# Reading an antibody interface with GadE

The surface this antibody Fv covers is a partly hydrophobic helical face, an arginine-bearing loop and the start of the next helix. It belongs to the LuxR-type helix-turn-helix domain of GadE, a transcriptional regulator from Escherichia coli O6:H1. All structures and binding effects described here are computed, not measured.

Target sequence: HKNSQLCFSHNQFKIMQLILKNKNESNITSTLNISQQTLKIQKFNIMYKLKLRRMSDIVTLGITSY

Starting design: VH: QVQLQQSGAELMKPGASVKISCKATGYTFTTYYMAWVKQRPGHGLEWIGEINPYNGETNYNEKFKGKATFTADTSSNTAYMQLSSLTSEDSAVYYCARYELDGGALDYWGQGTTLTVSS VL: DIQMTQTTSSLSASLGDRVTISCRASQDIGLYLNWYQQKPDGTVKLLIYYTNKLQSGVPSRFSGSGSGTDYSLTISNLEQEDIATYFCQQDSDYYATFGGGTKLEIK

The two are predicted to dock like this:
């Protein structure tokens, strides 16, 4: 279903971009001015939307085509 | 601090069922998958399966389908494993363990629950 | 099924020694290899994840290496607290599979 709703928040989108650029948690939390706990919750939300069990699989989904 | 607190030791008869609990504190229970692991003396560690506490979805090792049933109670932040039709082969220490989000390693483990099924 | 083999079931070494524990996978598992320590009291903790990344709070004398099917855990400057059984574990196929464990004893 090509029109399935995959809506990412601004921070979720930035988190994905930073992870794909191999940034660590400190860089991500500093860049986005969020707590470590908020980052963990957002990682789960991203994984749930993408149907992933772990964030490292984001690379294998070909999301790098952006 | 992350802690997984398991229920106490159980002594059971063959044919019975048992339910082992794993109470999570120190983190958001619904954002991490939970694994269950079996350890018999001399047999190492054996993955039973996992549950997503957010939606209750489970994945079982084929060897344990029909033996183990996982549930999660988000109001008490507690995961459960029920083992049915107990035999002496079920005598073991059982662990719950949390998956970390990035690589999926098991970063925190419960203290273990010893189950003894009388022969 | 992916099988994980630790051919050395027990190993004895002296304080201060450097020890290498081996783990072999039955097929290519990439970097999805983790190492766990189980103390004699049953306590289990993660040491190394993703082949060579050190878990927070783990002493730097622990390190991991490997690729493909062959992996190693290295412990330098052995300390008394390192008495434990060490398990490798793969999760490349979402079925977590553990090696048989290597029990480390210190003379």
């Amino acid at each position: 279903h090509k029109n399935s709703q995959l809506c990412f928040s601004h921070n979720q989108f930035k988190i994905m971009q930073l992870i794909l650029k191999n940034k660590n948690e400190s860089n991500i939390t500093s860049t986005l001015n969020i707590s470590q706990q908020t980052l963990k919750i957002q990682k789960f939300n991203i994984m749930y939307k993408l149907k992933l069990r772990r964030m490292s699989d984001i690379v294998t989904l070909g999301i790098t085509s952006y | 601090q992350v802690q997984l607190q398991q229920s106490g030791a159980e002594l059971m008869k063959p044919g019975a069922s048992v339910k082992i609990s794993c109470k999570a504190t120190g983190y958001t229970f619904t954002t991490y998958y939970m694994a269950w692991v079996k350890q018999r003396p001399g047999h190492g560690l054996e993955w039973i399966g996992e549950i997503n506490p957010y939606n209750g979805e489970t994945n079982y090792n084929e060897k344990f389908k029909g033996k183990a049933t996982f549930t999660a109670d988000t109001s008490s932040n507690t995961a459960y494993m029920q083992l049915s039709s107990l035999t002496s082969e079920d005598s073991a220490v059982y662990y719950c363990a949390r998956y970390e989000l990035d690589g999926g390693a098991l970063d925190y483990w419960g203290q273990g629950t010893t189950l003894t099924v009388s022969s | 099924d992916i099988q994980m083999t630790q051919t050395t079931s027990s190993l004895s070494a002296s304080l201060g020694d450097r020890v290498t524990i081996s783990c072999r996978a039955s097929q290519d598992i990439g970097l999805y290899l983790n190492w766990y320590q189980q103390k004699p009291d049953g306590t289990v903790k993660l040491l190394i994840y993703y082949t060579n990344k050190l878990q927070s709070g783990v002493p730097s004398r622990f390190s991991g290496s490997g690729s493909g099917t062959d992996y190693s855990l290295t412990i330098s400057n052995l300390e008394q607290e390192d008495i434990a059984t060490y398990f490798c574990q793969q999760d490349s196929d979402y079925y977590a599979t553990f090696g048989g464990g290597t029990k480390l004893e210190i003379k």

H: and L: mark the binder's heavy and light chains, and unprefixed residues belong to GadE. Numbering is sequential along each chain rather than by an antibody scheme. Each variant is built on and compared with the incumbent, the best design so far.

## CDR-H1 and the contacts around the arginines

H:Tyr32, in CDR-H1, only grazes Lys40. Does H:Y32W weaken or strengthen binding to the target?

Prediction: It weakens binding greatly. The variant has no reliable modelled placement on GadE, so contacts cannot explain the drop. The larger ring may disturb the loop's shape.

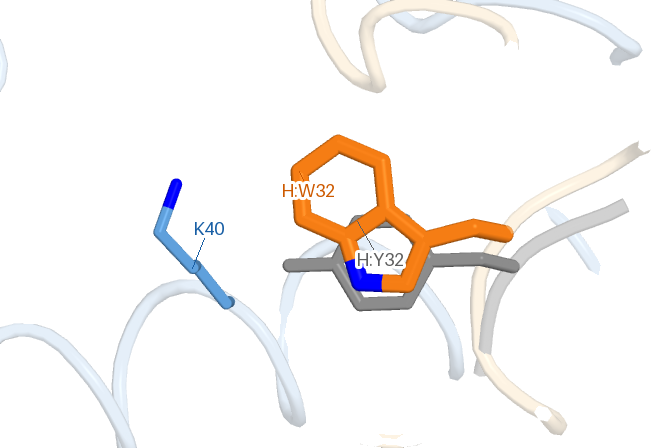
H:Y32W beside Lys40, with the old side chain gray, the new one orange and the target blue. Only one of the repeated predictions is pictured each time, with dashes for its possible hydrogen bonds; a bond that most other predictions lack is treated as absent in the text.

Its neighbour H:Thr31 rests against Phe44. Does H:T31N leave the antibody binding better or worse than the incumbent?

Prediction: Far worse, with no dependable bound structure. Asparagine is more polar and lacks threonine's methyl group, which probably makes it a poor partner for an aromatic ring.

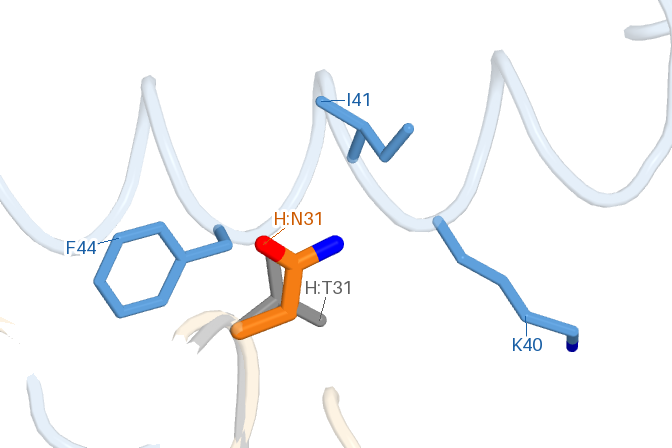
H:T31N, laid onto the incumbent's pose, with Lys40, Ile41 and Phe44.

H:Glu50, in CDR-H2, forms a salt bridge with Arg53. H:Leu101, in CDR-H3, lies against Lys40, Lys43 and Met47, its backbone hydrogen-bonded to that of Met55. L:Tyr94, in CDR-L3, contacts Arg53 and Arg54 and hydrogen-bonds to Asp57. Gain, loss or no change from H:E50I/H:L101Y/L:Y94H?

Prediction: A large loss, and the binding mode becomes uncertain. Removing a charge partner, enlarging the leucine and shortening the tyrosine could each hurt, but their effects cannot be separated.

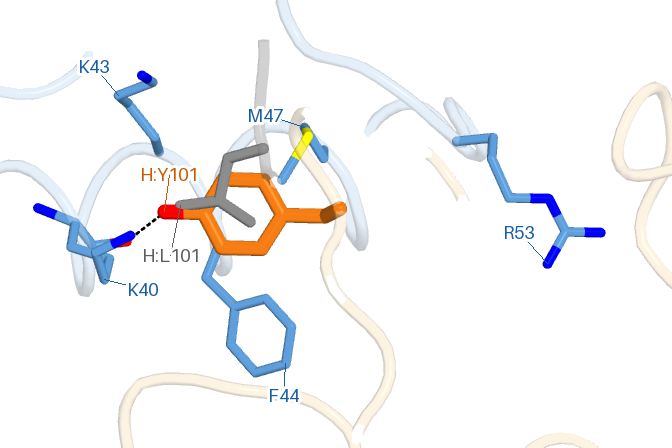
H:L101Y among Lys40, Lys43, Phe44, Met47 and Arg53.

L:Ser92, in CDR-L3, brushes Arg54. Does L:S92D weaken or strengthen binding?

Prediction: It weakens binding sharply, and no convincing complex emerges. An acid near arginine looks attractive, but this one falls between L:Asp91 and L:Asp93, where crowded negative charge may unsettle the loop. The starting design remains the incumbent.

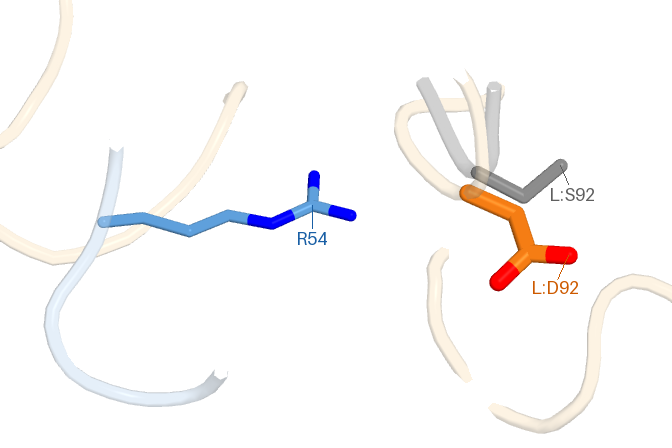
L:S92D, laid onto the incumbent's pose, near Arg54.

## The helical face and the light-chain tyrosines

H:Thr28, in CDR-H1, just reaches Gln37. Is binding better or worse with H:T28I?

Prediction: Better, and the variant becomes the incumbent. H:Ile28 settles against Gln37 and Ile41, while H:Asn55 gains a hydrogen bond to Tyr48. The larger, nonpolar side chain probably covers a hydrophobic patch that threonine leaves open.

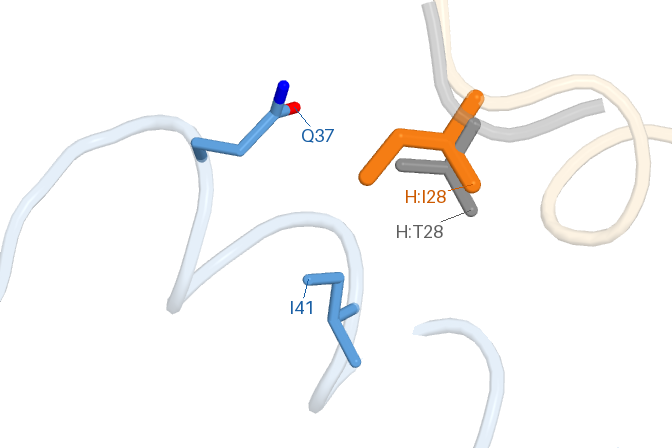
H:T28I with Gln37 and Ile41.

H:Thr31 meets Phe44, and H:Tyr54 in CDR-H2 meets Phe44 and Tyr48. L:Tyr32, in CDR-L1, lies against Arg54 and hydrogen-bonds to Asp57. Gain, loss or no change from H:T31K/H:Y54F/L:Y32W?

Prediction: A large loss, with no trustworthy structure to inspect. Placing a positive charge near Lys40 or losing the hydroxyl that can bond to Asp57 might contribute, though no mutation is tested alone.

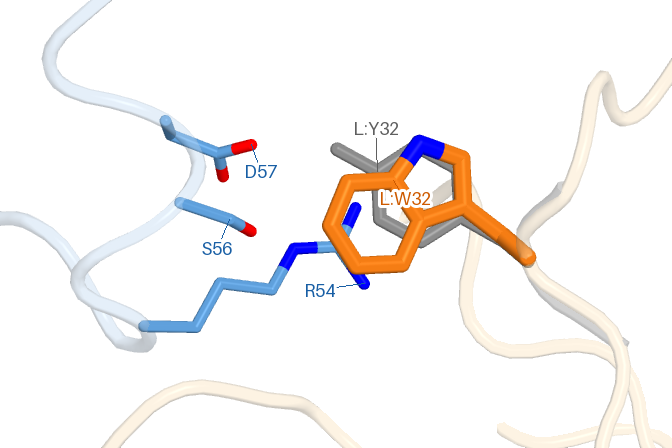
L:Y32W, laid onto the incumbent's pose, with Arg54, Ser56 and Asp57.

In the incumbent, L:Tyr94 nestles against Arg53, Arg54 and Asp57, hydrogen-bonding to the aspartate. Does L:Y94D weaken or strengthen binding?

Prediction: It weakens binding greatly, and the antibody cannot be placed with confidence. Aspartate complements the arginines' charge, but it probably cannot replace the ring's broad surface and may repel Asp57.

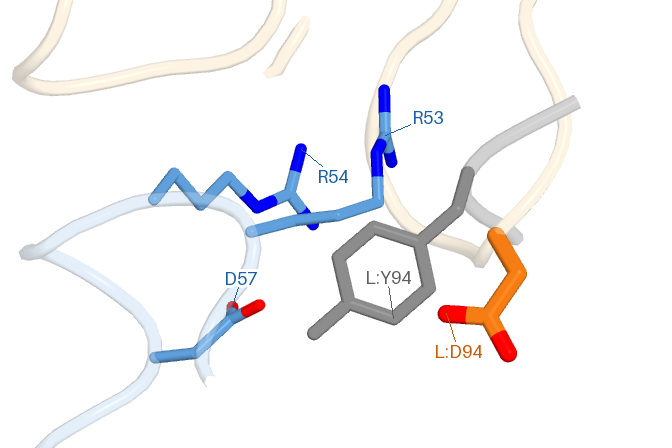
L:Y94D with Arg53, Arg54 and Asp57.

H:Thr31 still sits against Phe44. Does H:T31I leave binding better or worse than in the incumbent?

Prediction: Far better, and the mutation is carried forward with H:T28I. H:Ile31 keeps Phe44 and also reaches Lys40 and Ile41. Isoleucine branches like threonine but is wholly nonpolar, so the contrast with asparagine suggests that this site rewards a compact hydrophobic group.

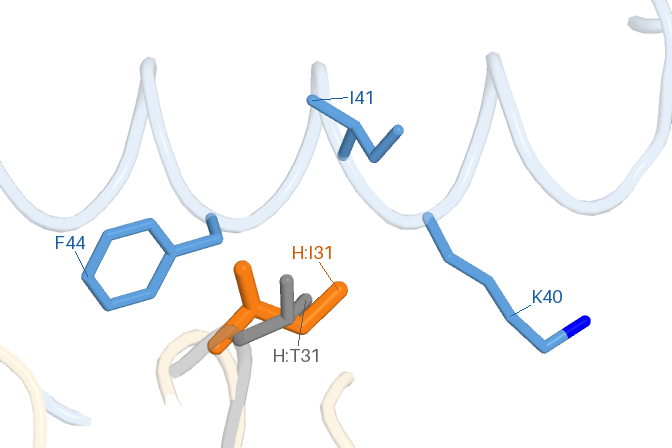
H:T31I with Lys40, Ile41 and Phe44.

## Around Arg53, Arg54 and Asp57

H:Ile28 covers Gln37 and Ile41, while H:Asn52 in CDR-H2 skims Phe44 and Tyr48. L:Tyr32 contacts Arg54 and now hydrogen-bonds to Ser56 as well as Asp57. Gain, loss or no change from H:I28D/H:N52I/L:Y32K?

Prediction: A loss. H:Ile52 presses against Phe44, but H:Asp28 hardly meets Gln37 and Ile41, and L:Lys32 only grazes Asp57. The incumbent's H:Tyr99 contact and L:Asp91 salt bridge with Arg53 disappear, as does the L:Ser92 backbone hydrogen bond to Arg54. Together these losses probably outweigh the new packing.

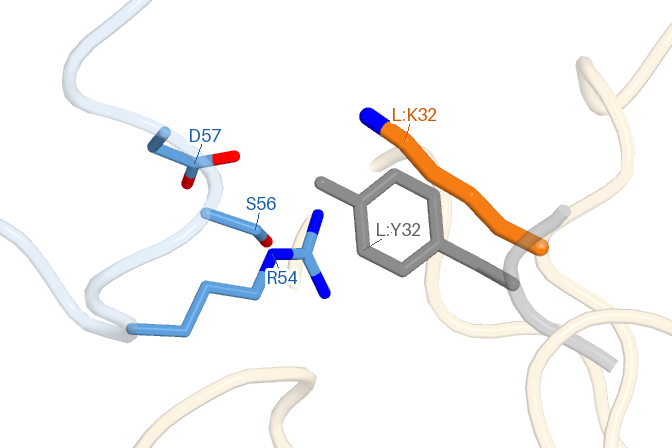
L:Y32K with Arg54, Ser56 and Asp57.

L:Tyr94 retains its packing with Arg53, Arg54 and Asp57 and its hydrogen bond to Asp57. Does L:Y94E weaken or strengthen binding?

Prediction: It weakens binding. L:Glu94 finds no lasting contact, and the links from L:Tyr32 to Ser56, L:Asp91 to Arg53 and L:Ser92 to Arg54 are lost. By itself, even the longer acid seems a poor substitute for the ring.

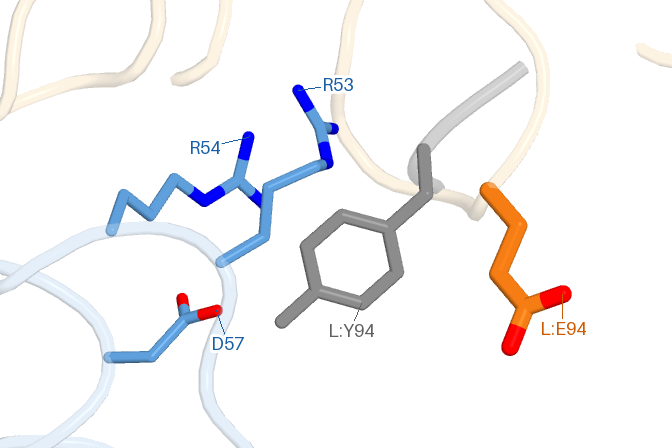
L:Y94E with Arg53, Arg54 and Asp57.

H:Asn52 lightly touches Phe44 and Tyr48, H:Tyr99 in CDR-H3 leans on Arg53, and L:Tyr94 holds the arginines and Asp57. Is binding better or worse with H:N52L/H:Y99R/L:Y94E?

Prediction: Neither; binding looks about equal, and the incumbent stays. H:Leu52 packs against Phe44, while H:Arg99 contacts Arg53 and hydrogen-bonds to its backbone despite their like charges. L:Glu94 scarcely reaches Arg53, though L:Asp93 gains a backbone hydrogen bond to it. Arg53 loses its H:Tyr33 packing and L:Asp91 salt bridge, and H:Leu101 leaves Lys43. Since L:Y94E alone is unfavorable, the heavy-chain pair appears to compensate, in unknown shares.

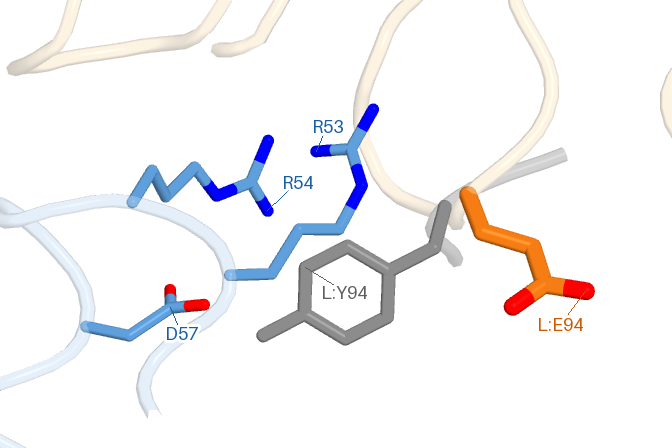
L:Y94E in the combined variant, with Arg53, Arg54 and Asp57.

## The heavy-chain loops and CDR-L3

H:Ile31 covers Lys40, Ile41 and Phe44, H:Asn52 skims Phe44 and Tyr48, and H:Tyr99 rests on Arg53. Gain, loss or no change from H:I31W/H:N52R/H:Y99F?

Prediction: A large loss. H:Trp31 and H:Phe99 keep their predecessors' partners, while H:Arg52 merely brushes Phe44, Met47, Tyr48 and Leu52. H:Ile28 comes away from Gln37 and Ile41, and H:Leu101 from Lys43. Added bulk may shift the fit along the helix, but no single mutation can be blamed.

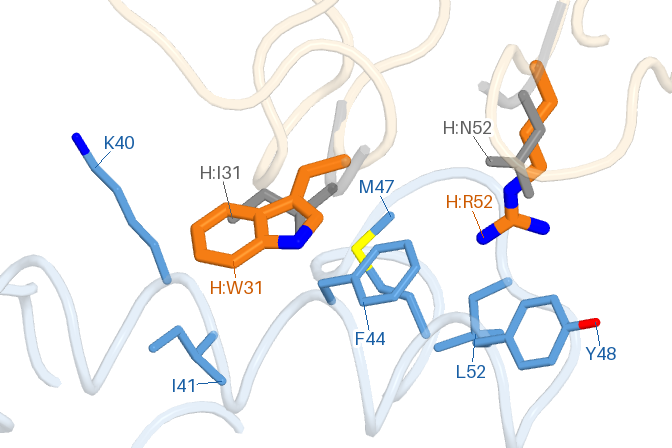
H:I31W/H:N52R with Lys40, Ile41, Phe44, Met47, Tyr48 and Leu52.

In the incumbent, L:Ser92 makes a backbone hydrogen bond to Arg54. Does L:S92Y weaken or strengthen binding?

Prediction: It weakens binding. That bond survives, but L:Tyr32 loses its hydrogen bonds to Ser56 and Asp57, and L:Asp91 its salt bridge with Arg53. Taken with L:S92D, this suggests that a small, neutral residue here helps its neighbours engage.

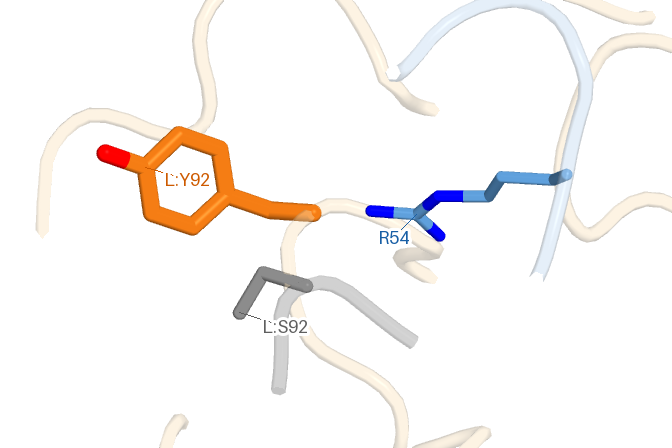
L:S92Y beside Arg54.

H:Tyr33 in CDR-H1 lies against Arg53, H:Asn55 in CDR-H2 hydrogen-bonds to Tyr48, and H:Gly103 in CDR-H3 grazes Arg54 and Ser56. Is binding better or worse with H:Y33W/H:N55D/H:G103H?

Prediction: Better, and all three mutations join the incumbent. H:Trp33 stays on Arg53, H:Asp55 adds packing to its hydrogen bond with Tyr48, and H:His103 remains at the fringe. The contacts of H:Tyr99 with Arg53, H:Leu101 with Lys43 and L:Tyr32 with Ser56 are lost. A broader ring against arginine or a closer fit at Tyr48 could explain the gain, but neither is isolated.

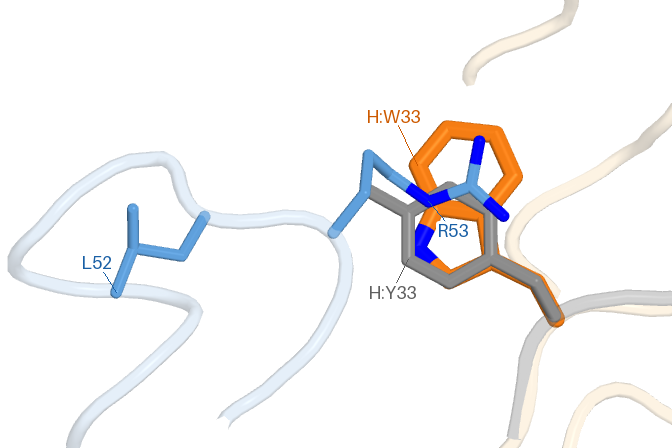
H:Y33W with Leu52 and Arg53.

H:Ile28 sits against Gln37 and Ile41. Gain, loss or no change from H:I28L?

Prediction: Essentially no change, so isoleucine stays. H:Leu28 keeps only the packing with Ile41, suggesting that hydrophobic cover there matters more than exact branching or contact with Gln37.

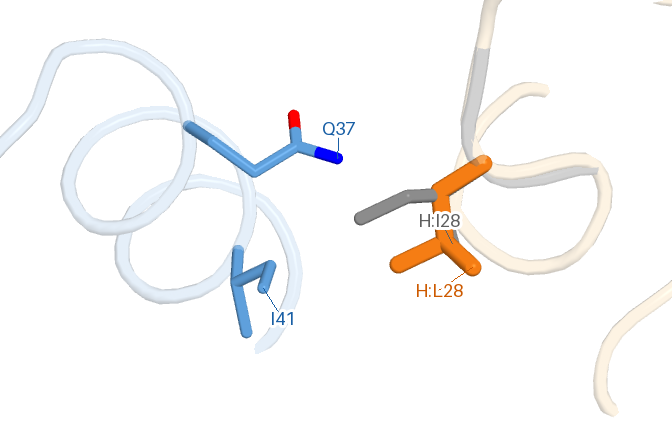
H:I28L with Gln37 and Ile41.

## The whole interface

The best design overall carries H:T28I/H:T31I/H:Y33W/H:N55D/H:G103H. It is predicted to bind far better than the start, with a confidently modelled interface.

Final design: VH: QVQLQQSGAELMKPGASVKISCKATGYIFTIYWMAWVKQRPGHGLEWIGEINPYDGETNYNEKFKGKATFTADTSSNTAYMQLSSLTSEDSAVYYCARYELDHGALDYWGQGTTLTVSS VL: DIQMTQTTSSLSASLGDRVTISCRASQDIGLYLNWYQQKPDGTVKLLIYYTNKLQSGVPSRFSGSGSGTDYSLTISNLEQEDIATYFCQQDSDYYATFGGGTKLEIK

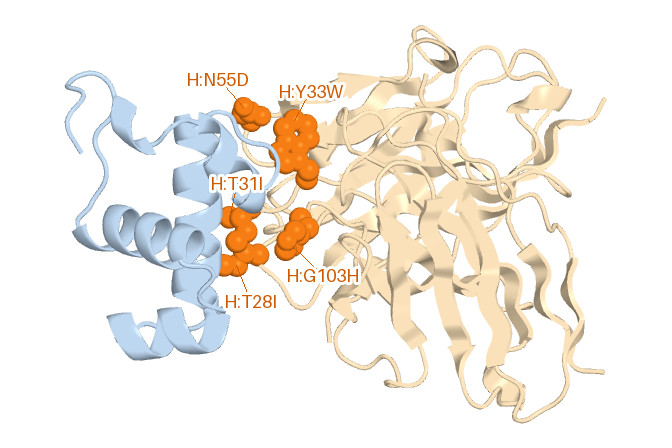
The final complex, with GadE pale blue, the binder pale orange and side chains that differ from the start as orange spheres.

On GadE's helical face, the predictions favor medium-sized hydrophobic side chains: isoleucine at H:31 against Lys40, Ile41 and Phe44, and isoleucine or leucine at H:28 over Ile41. The favored design also meets Tyr48 with H:Tyr54 and H:Asp55. H:Leu101 covers Lys40 and Met47, H:Asp102 pairs with Lys43, and both bond to the backbone of Met55, although none of these four is tested alone.

Around the arginines, the modelled interface combines rings with acids: H:Trp33 and H:Glu50 at Arg53, L:Tyr32 and L:Asp91 at Arg54, and L:Tyr94 across both. These light-chain tyrosines also hydrogen-bond to Asp57.

The predictions argue against asparagine at H:31, tryptophan at H:32, an acidic or bulky residue at L:92, and an acid at L:94 without compensating mutations. On this surface they favor well-fitted hydrophobic and aromatic contacts over an extra acid placed simply because an arginine is near.